Changing an antibody against a Methanocella protein

The target is a dinitrogenase iron-molybdenum cofactor biosynthesis domain-containing protein from Methanocella.

Target sequence: MKIGVPIVAPNGMASEVNDHFGMSEYFAILDVEGDSVKGLEVIRDSPSLKEHKTPAQLLAEHGVEVVLAGGIGPHMIEELLDRGIKIFRGAAGTVEQAFEDYKAGMLSRAKSI

Starting antibody, with heavy and light chains each numbered sequentially: VH: EVQLQESGPSLVKPSQTLSLTCSVTGDSSTESLSSWIRKFPGNKLEYMGYIYYLDITDYHPSLKSRISITRDTSKNQYYLQLNSVTTEDTATYYCARSALKYWGQGTSVTVSS VL: DIVLTQSPATLSVTPGDSVSLSCRASQSVSGKLHWYQQKSHESPRLLIKYADMLHSGIPSRFSGSGSGTDFTLSINSVETEDFGMYFCQQNGSVPDTFGGGTKLEIK

A model of the two together, with the target as the first chain:
């Protein structure tokens, strides 16, 4: 299972969650098996790419199934849902903390728009 | 199936407040993106604004000083209030939900002395 | 505001013809360009989201394409129920805006 997290800058599992999903330049993609992170990839949503797709489209192309977001607007939630991606709100701190909060059921799922 | 129905006056005098209700059936979600759109004579559509989860609102900048979108989740209704109307506010008003996926039938409002 | 310019304003065709409707944005909408149909005395109906994602229940003769500022709605072999107004809409930049519409009418 692949989990996407908007991050301020790459720093592995210690990367800080970016509270602005729509403006995030970087995303951490966690490769998760059961309760364990087996890998972490960082992708860049560079504004210099003229033909760049939306963040939701980019994450879907990388096989992301779940997003852990801090702050996220309704149009970004709409697109993630339309692309079959589950969204959990209220992620904060590091990627590691966001993942632990997700496993503990502490994040709020957006099931519909 | 989700159904939306607009209700309110068909005639409003200049300088008065236009108040419309959108009644929703077939869905009681409090997290749905609930919008108002109007269609002017000449087929021009304008997105007026929305109310979202936790009563977060966003309004068209040109309307921001005189528009209010509110809701009553216990009645499964949301409302448009447009203050200080002029003849330029004459339009068909639509409510829409789930990011413009579901639309009401529209209600015609004339602003005239 | 992002201005969406639709062309042509009116398109007269015979059932069975294939057509393309244009929507041009004044600046990039990052693929957040959507298409609606509105027939006389009806509410708008969602056809396509994100330039090319066909909405559930919409016939496959409808398709969308484009990126950046130039977008196209295509109807392969127009059917009699397809006549009406077509609008593009963007929600990539506040405020959300609509195009002026293209009327598809029987020749």
């Amino acid at each position: 299972m692949k989990i996407g997290v908007p991050i301020v800058a790459p720093n592995g599992m210690a990367s800080e969650v970016n509270d602005h999903f729509g403006m995030s330049e970087y995303f951490a993609i966690l490769d998760v098996e059961g309760d364990s992170v087996k890998g972490l990839e960082v992708i860049r949503d560079s504004p210099s790419l003229k033909e760049h797709k939306t963040p939701a489209q980019l994450l879907a192309e990388h096989g992301v199934e779940v997003v852990l977001a801090g702050g996220i607007g309704p149009h970004m939630i709409e697109e993630l849902l339309d692309r079959g991606i589950k969204i959990f709100r209220g992620a904060a701190g590091t990627v590691e903390q966001a993942f632990e909060d997700y496993k503990a059921g502490m994040l709020s799922r957006a099931k519909s728009i | 199936e989700v159904q939306l129905q607009e209700s309110g006056p068909s005639l409003v005098k200049p300088s008065q407040t236009l108040s419309l209700t959108c009644s929703v059936t077939g869905d009681s979600s409090t997290e749905s993106l609930s919008s108002w759109i109007r269609k002017f004579p000449g087929n021009k559509l304008e997105y007026m604004g929305y109310i979202y989860y936790l009563d977060i609102t966003d309004y068209h900048p040109s309307l921001k000083s005189r528009i209010s979108i509110t809701r009553d989740t216990s009645k499964n209704q949301y409302y448009l209030q447009l203050n200080s109307v002029t003849t330029e506010d004459t339009a068909t008003y639509y409510c829409a939900r789930s990011a413009l996926k579901y639309w009401g039938q529209g209600t015609s409002v004339t602003v005239s002395s | 505001d992002i201005v969406l310019t639709q062309s042509p304003a009116t398109l007269s065709v015979t059932p069975g013809d294939s057509v393309s409707l244009s929507c041009r944005a004044s600046q990039s909408v990052s693929g957040k360009l959507h298409w609606y149909q509105q027939k006389s005395h009806e509410s708008p109906r969602l056809l396509i989201k994100y330039a090319d994602m066909l909405h559930s229940g919409i016939p496959s003769r409808f398709s969308g394409s484009g990126s950046g500022t130039d977008f196209t709605l295509s109807i392969n072999s127009v059917e009699t129920e397809d006549f009406g107004m077509y609008f593009c809409q963007q929600n990539g930049s506040v405020p959300d805006t609509f195009g002026g519409g293209t009327k598809l009418e029987i020749k």

All structures and binding effects described here are computed, not measured.

Problem: Heavy Ala99 rests against the target's Glu78, while light Tyr50 packs and hydrogen-bonds with Glu79 and Asp82 on the same helix. What happens with arginine in place of Ala99 and asparagine in place of Tyr50?

Solution: Predicted binding is much weaker, and no reliable pose emerges. Arginine may be too bulky or asparagine too short, but this mutant cannot separate the two.

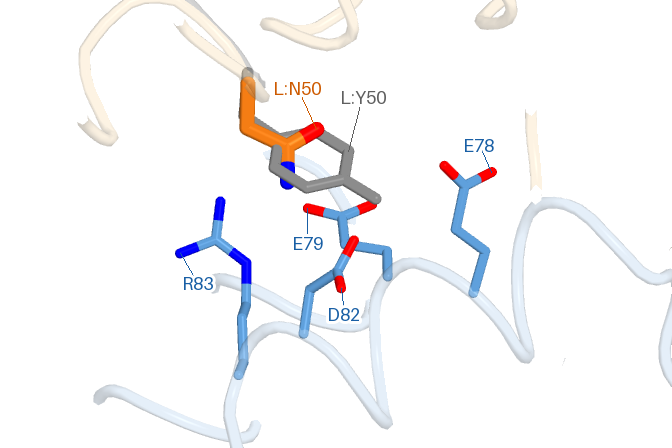
Asparagine at light 50, overlaid on the earlier pose near Glu79 and Asp82, with the old side chain gray, the new orange and target residues blue. These views use one predicted model apiece and draw its polar contacts as dashes; only those that persist from model to model count as bonds in the text.

Problem: Heavy Tyr53, in CDR-H2, lies against Arg89 on a target strand. How does glutamate do in its place?

Solution: Predicted binding is about the same, so the starting antibody remains the working design. The glutamate forms a salt bridge with Arg89, but heavy Glu31 loses its own, suggesting that one charge pair simply replaces another.

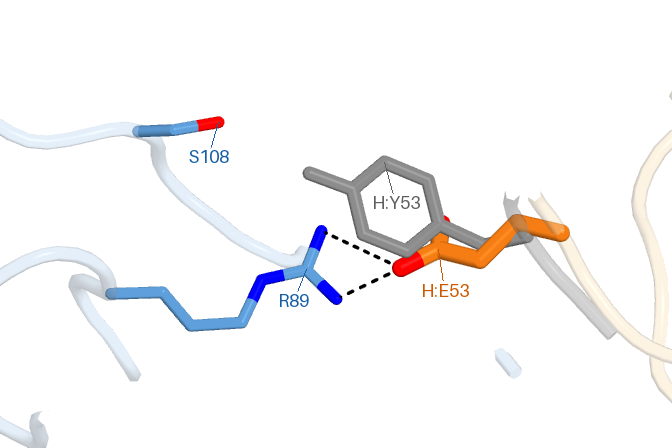
Glutamate in place of heavy Tyr53, near the target's Arg89 and Ser108.

Problem: Heavy Tyr52 packs against the target's Pro74, Ile77 and Ile113. What does phenylalanine in its place do?

Solution: It makes little difference to predicted binding and is not kept. Phenylalanine meets the same nonpolar residues, so the hydroxyl seems dispensable in this design.

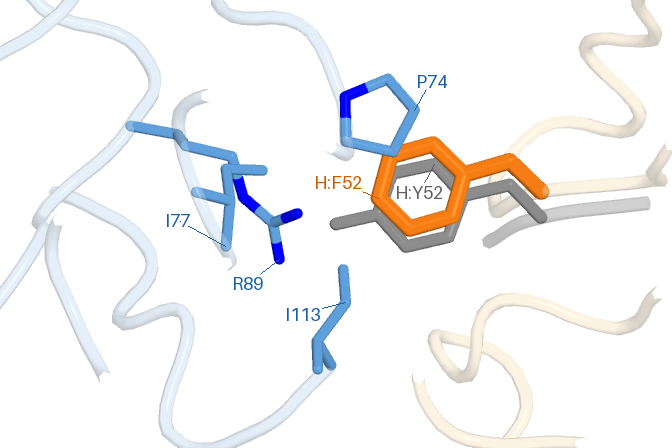
Phenylalanine in place of heavy Tyr52, with the target's Pro74, Ile77 and Ile113.

Problem: Heavy Leu33 touches the target's Pro74 and Ile113, sharing a backbone hydrogen bond with the latter. What about alanine in its place, plus lysine in place of light Tyr50, the partner of Glu79 and Asp82?

Solution: This mutant is expected to be a far weaker binder and has no dependable pose. Lysine complements the acidic helix in charge, but both changes remove packing surface, and either could be responsible.

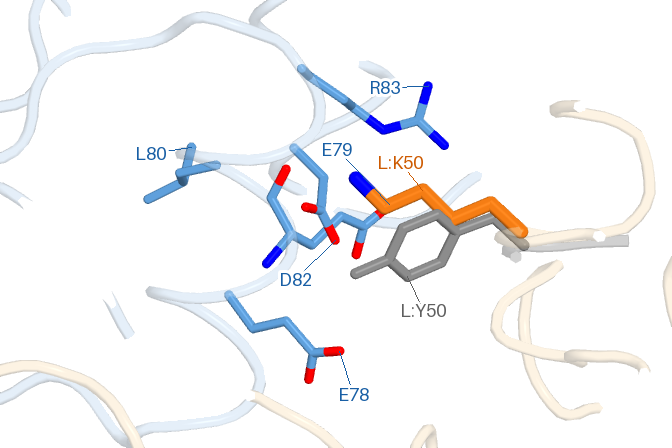
Lysine at light 50, overlaid on the earlier pose near the target's Glu79 and Asp82.

Problem: In CDR-H2, heavy Tyr50 contacts the target's Pro74 and heavy Tyr53 its Arg89. What follows from aspartate in place of Tyr50 and proline in place of Tyr53?

Solution: The pair is predicted to weaken binding greatly, leaving the pose uncertain. A charge is a poor partner for Pro74, and proline may distort the loop.

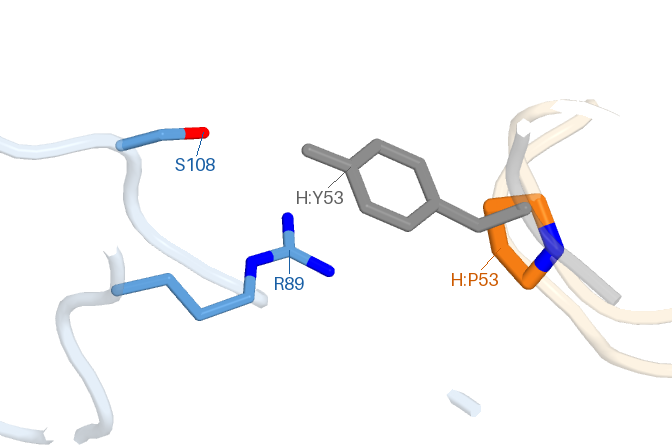
Proline at heavy 53, overlaid on the earlier pose near the target's Arg89.

Problem: In CDR-L1, light Ser30 grazes the target's Thr54. Light Lys32 packs on Thr54, hydrogen-bonds to the His75 backbone and pairs with Glu79. How does the antibody fare with alanine in place of Ser30 and tyrosine in place of Lys32?

Solution: Predicted binding is stronger, and this becomes the working design. Tyrosine keeps only the Thr54 contact, while alanine skims target residues 50 to 54. New hydrogen bonds join light Ser28 to the Glu51 backbone, light Ser67 to His52, and heavy Glu31 to the Lys111 backbone, although heavy Leu33 lets go of Ile113. The antibody may be settling differently, and neither change can take sole credit.

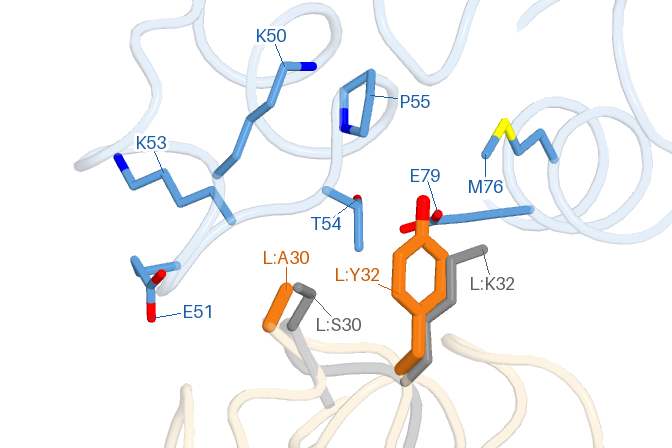
Alanine at light 30 and tyrosine at light 32, near the target's Glu51, Thr54 and Glu79.

Problem: Heavy Glu31, in CDR-H1, forms a salt bridge with the target's Arg89 and a hydrogen bond with the Lys111 backbone. What is the effect of threonine in its place?

Solution: Predicted binding is far weaker, with no convincing pose. Short, neutral threonine cannot make the salt bridge, which probably helps anchor this loop.

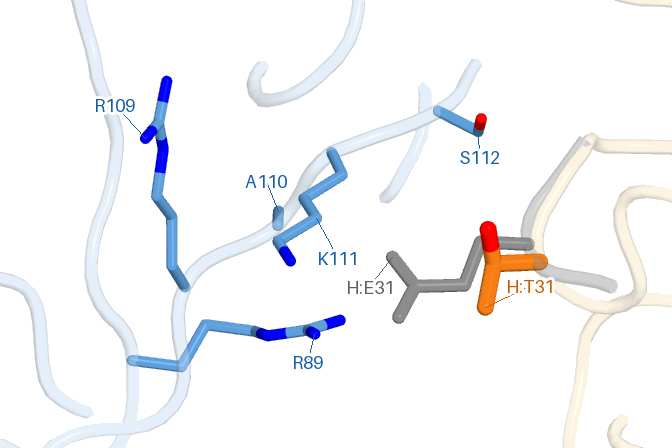
Threonine at heavy 31, overlaid on the earlier pose near the target's Arg89 and Lys111.

Problem: What about isoleucine in place of heavy Tyr50, which touches the target's Pro74, with glutamate in place of heavy Tyr53, originally against Arg89?

Solution: The mutant is expected to be a much weaker binder and cannot be placed reliably. The glutamate alone was neutral earlier, so suspicion falls on the lost ring at 50, though the working design has since changed.

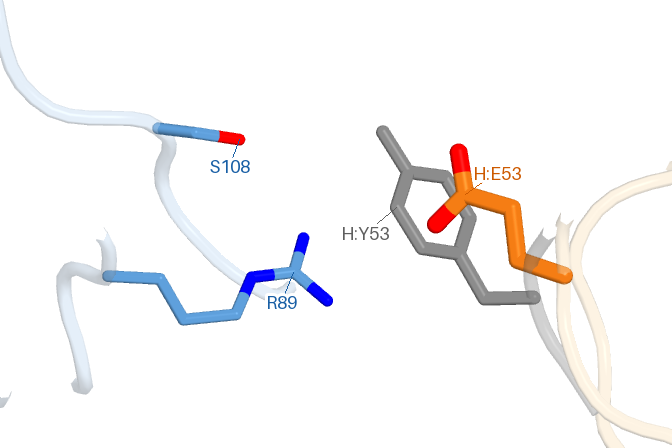
Glutamate at heavy 53, overlaid on the earlier pose near the target's Arg89.

Problem: Heavy Leu33 now touches only the target's Pro74. How does isoleucine do in its place?

Solution: The change is predicted to strengthen binding and joins the working design. Isoleucine reaches Pro74, His75 and Glu78, and heavy Tyr50 gains a His75 contact as light Asn91 loses one. Branching closer to the backbone probably fits this end of the helix more snugly.

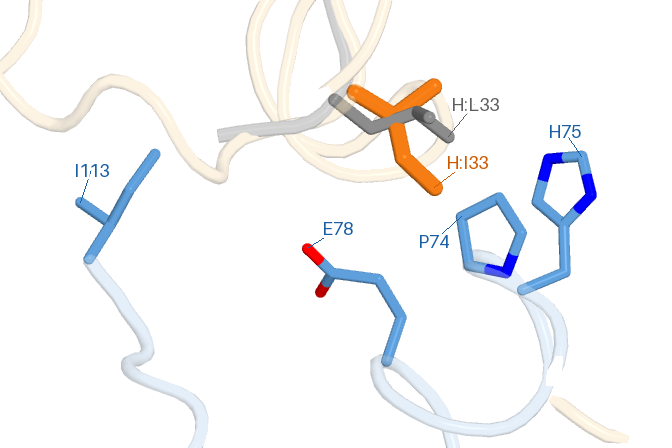
Isoleucine in place of heavy Leu33, with the target's Pro74, His75 and Glu78.

Problem: Heavy Tyr50 now lies against the target's Pro74 and His75. What happens with asparagine in its place?

Solution: Predicted binding is much weaker, and no trustworthy pose is found. Along with the aspartate and isoleucine mutants, this suggests that these two target rings need a broad aromatic partner.

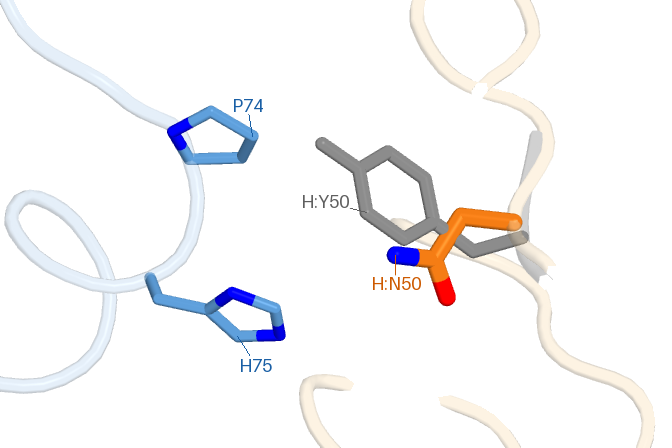
Asparagine at heavy 50, overlaid on the earlier pose near the target's Pro74 and His75.

Problem: Heavy Ser32 touches Ile113, the target's last residue. What does isoleucine in its place do?

Solution: Predicted binding barely moves, and serine stays. Isoleucine touches the same residue. Hydrogen bonds appear from heavy Ser98 to Glu78 and light Asn91 to His75, but heavy Tyr50 loses His75, so gains and losses may cancel.

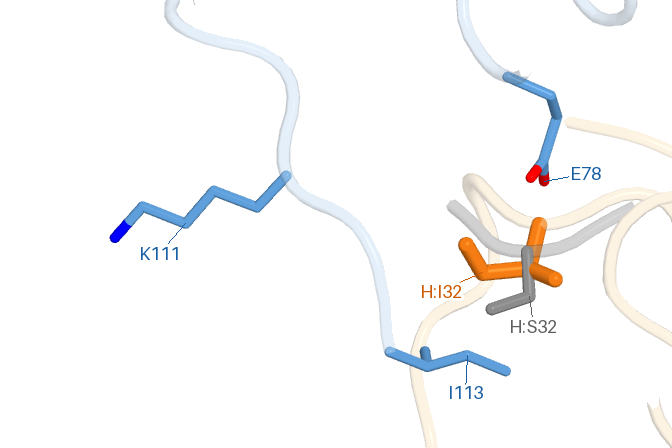
Isoleucine in place of heavy Ser32, near the target's Lys111 and Ile113.

Problem: Heavy Ile33 sits against the target's Pro74, His75 and Glu78. How does methionine compare in its place?

Solution: It is predicted to weaken binding greatly. Methionine keeps Pro74 and His75 but misses Glu78, while heavy Tyr50 loses His75 and light Ala30 loses His52. A flexible, unbranched chain probably supports this fit less well.

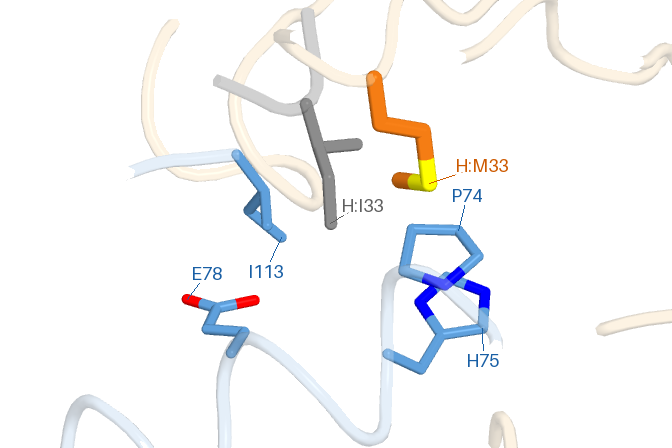
Methionine in place of heavy Ile33, with the target's Pro74, His75 and Glu78.

Problem: Light Tyr50, in CDR-L2, packs against the target's Glu79 and Asp82 and hydrogen-bonds to Asp82. What about methionine in its place?

Solution: Predicted binding is far weaker, and the pose is unresolved. Like asparagine and lysine before it, methionine lacks the ring and hydroxyl that probably let tyrosine both cover the helix and bond to it.

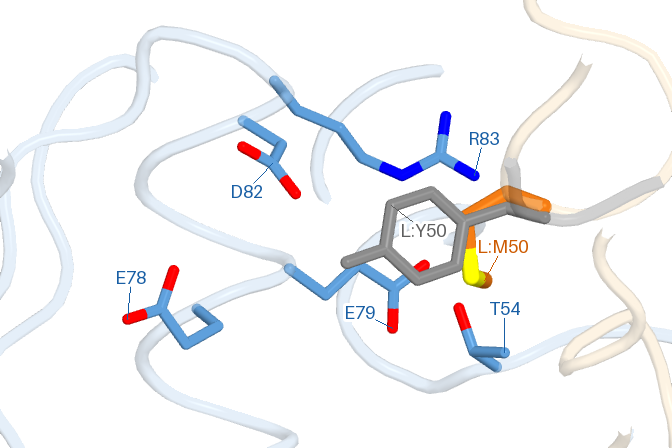
Methionine at light 50, overlaid on the earlier pose near the target's Glu79 and Asp82.

Problem: Heavy Glu31 still pairs with the target's Arg89. What happens with tryptophan in its place?

Solution: This mutant is expected to be a much weaker binder. Tryptophan packs against Arg89 and Lys111, but the salt bridge is gone, as are the contacts of heavy Tyr50 with His75 and light Ala30 with His52. As with threonine, the missing negative charge is the likely cause.

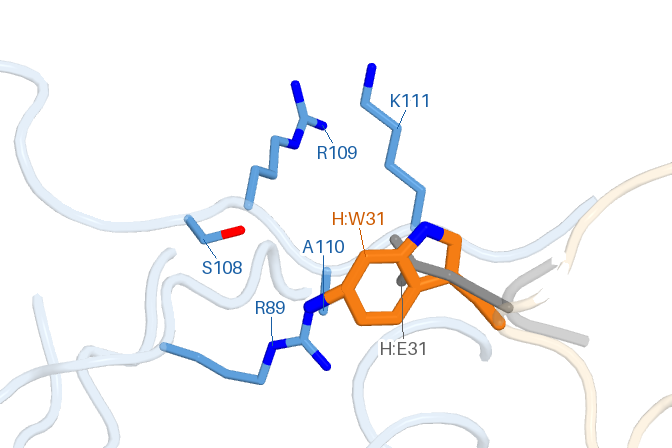
Tryptophan in place of heavy Glu31, near the target's Arg89 and Lys111.

Problem: Heavy Tyr52 now contacts only the target's Pro74. How does phenylalanine in its place fare in this setting?

Solution: Predicted binding is weaker. Phenylalanine touches Pro74 and Ile77, and light Tyr32 gains Met76, so the contacts do not explain the decline. A change that is neutral in one design can be costly in another.

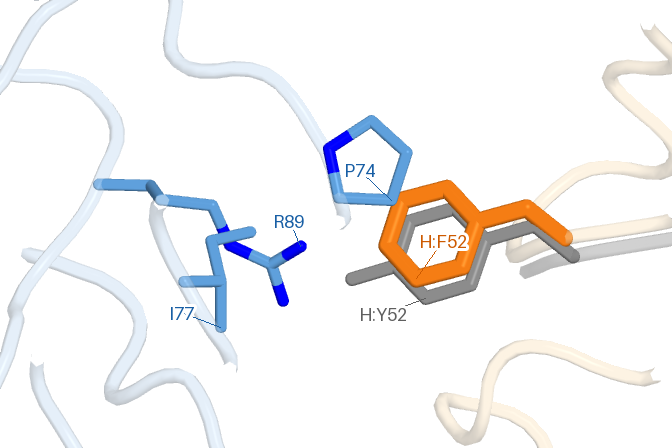
Phenylalanine in place of heavy Tyr52, with the target's Pro74 and Ile77.

Problem: Heavy Lys101, in CDR-H3, forms a salt bridge with the target's Asp82, and light Asn91 brushes His75. What comes of arginine in place of Lys101 and glycine in place of Asn91?

Solution: Together they are predicted to weaken binding sharply, with no credible pose. Arginine keeps the charge but adds bulk, and glycine may loosen CDR-L3. Either could be the cause.

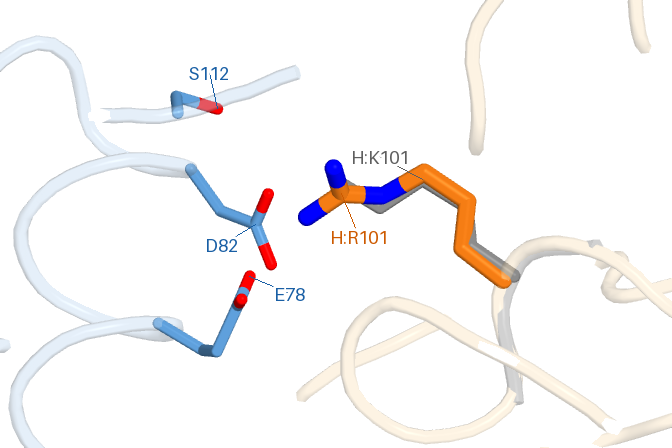
Arginine at heavy 101, overlaid on the earlier pose near the target's Glu78 and Asp82.

Problem: Heavy Ala99, also in CDR-H3, rests against the target's Glu78. What does tryptophan in its place do?

Solution: Predicted binding is much weaker. Tryptophan reaches Pro74, His75 and Glu78, but heavy Ile33 loses the latter two and heavy Tyr50 loses His75. The large ring apparently crowds out its neighbors, as arginine may have done earlier.

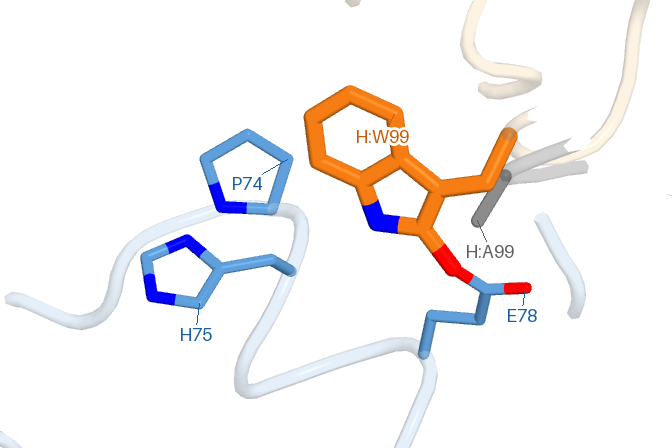
Tryptophan in place of heavy Ala99, with the target's Pro74, His75 and Glu78.

Problem: What about valine in place of heavy Tyr52, which lies against the target's Pro74?

Solution: The mutant is expected to be a weaker binder. Valine still touches Pro74, and heavy Tyr53 gains a hydrogen bond to Arg89. The contacts give no clear reason, though both valine and phenylalanine lack tyrosine's hydroxyl.

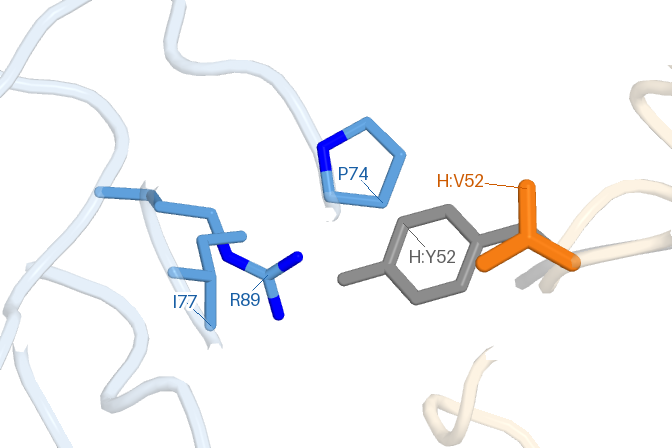
Valine in place of heavy Tyr52, near the target's Pro74, Ile77 and Arg89.

The best design carries alanine in place of light Ser30, tyrosine in place of light Lys32 and isoleucine in place of heavy Leu33. Its predicted binding is stronger than the starting antibody's, with moderate confidence in the modelled interface.

Final sequence: VH: EVQLQESGPSLVKPSQTLSLTCSVTGDSSTESISSWIRKFPGNKLEYMGYIYYLDITDYHPSLKSRISITRDTSKNQYYLQLNSVTTEDTATYYCARSALKYWGQGTSVTVSS VL: DIVLTQSPATLSVTPGDSVSLSCRASQSVAGYLHWYQQKSHESPRLLIKYADMLHSGIPSRFSGSGSGTDFTLSINSVETEDFGMYFCQQNGSVPDTFGGGTKLEIK

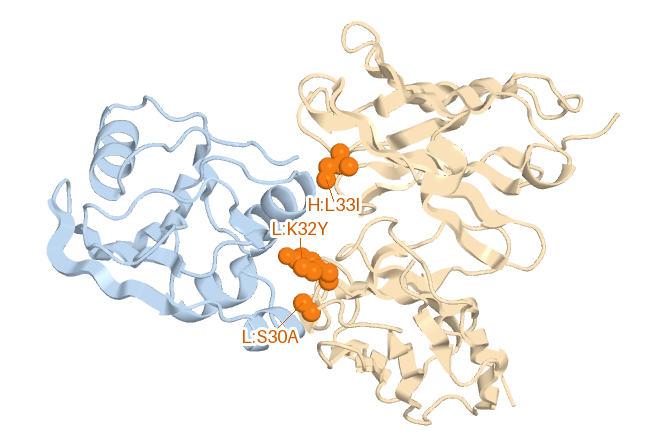
The final complex, with the target pale blue, the antibody pale orange and the changed side chains as orange spheres.

The predictions favor a close fit along the target helix from Pro74 to Asp82. At its start, they favor branched isoleucine at heavy 33, tyrosines at heavy 50 and 52, and a small residue at heavy 99. Its acidic stretch suits tyrosine at light 50, with heavy Lys101 and light Lys49 pairing with Asp82. To either side, the target's Arg89 calls for glutamate at heavy 31, and the region from Glu51 to Thr54 suits light Ala30 and Tyr32, tested only together.

Heavy 32 and 53 each tolerate a change without predicted gain. The changes to avoid are removing the charge at heavy 31, replacing either Tyr50, putting methionine at heavy 33, and adding bulk at heavy 99 that displaces its neighbors.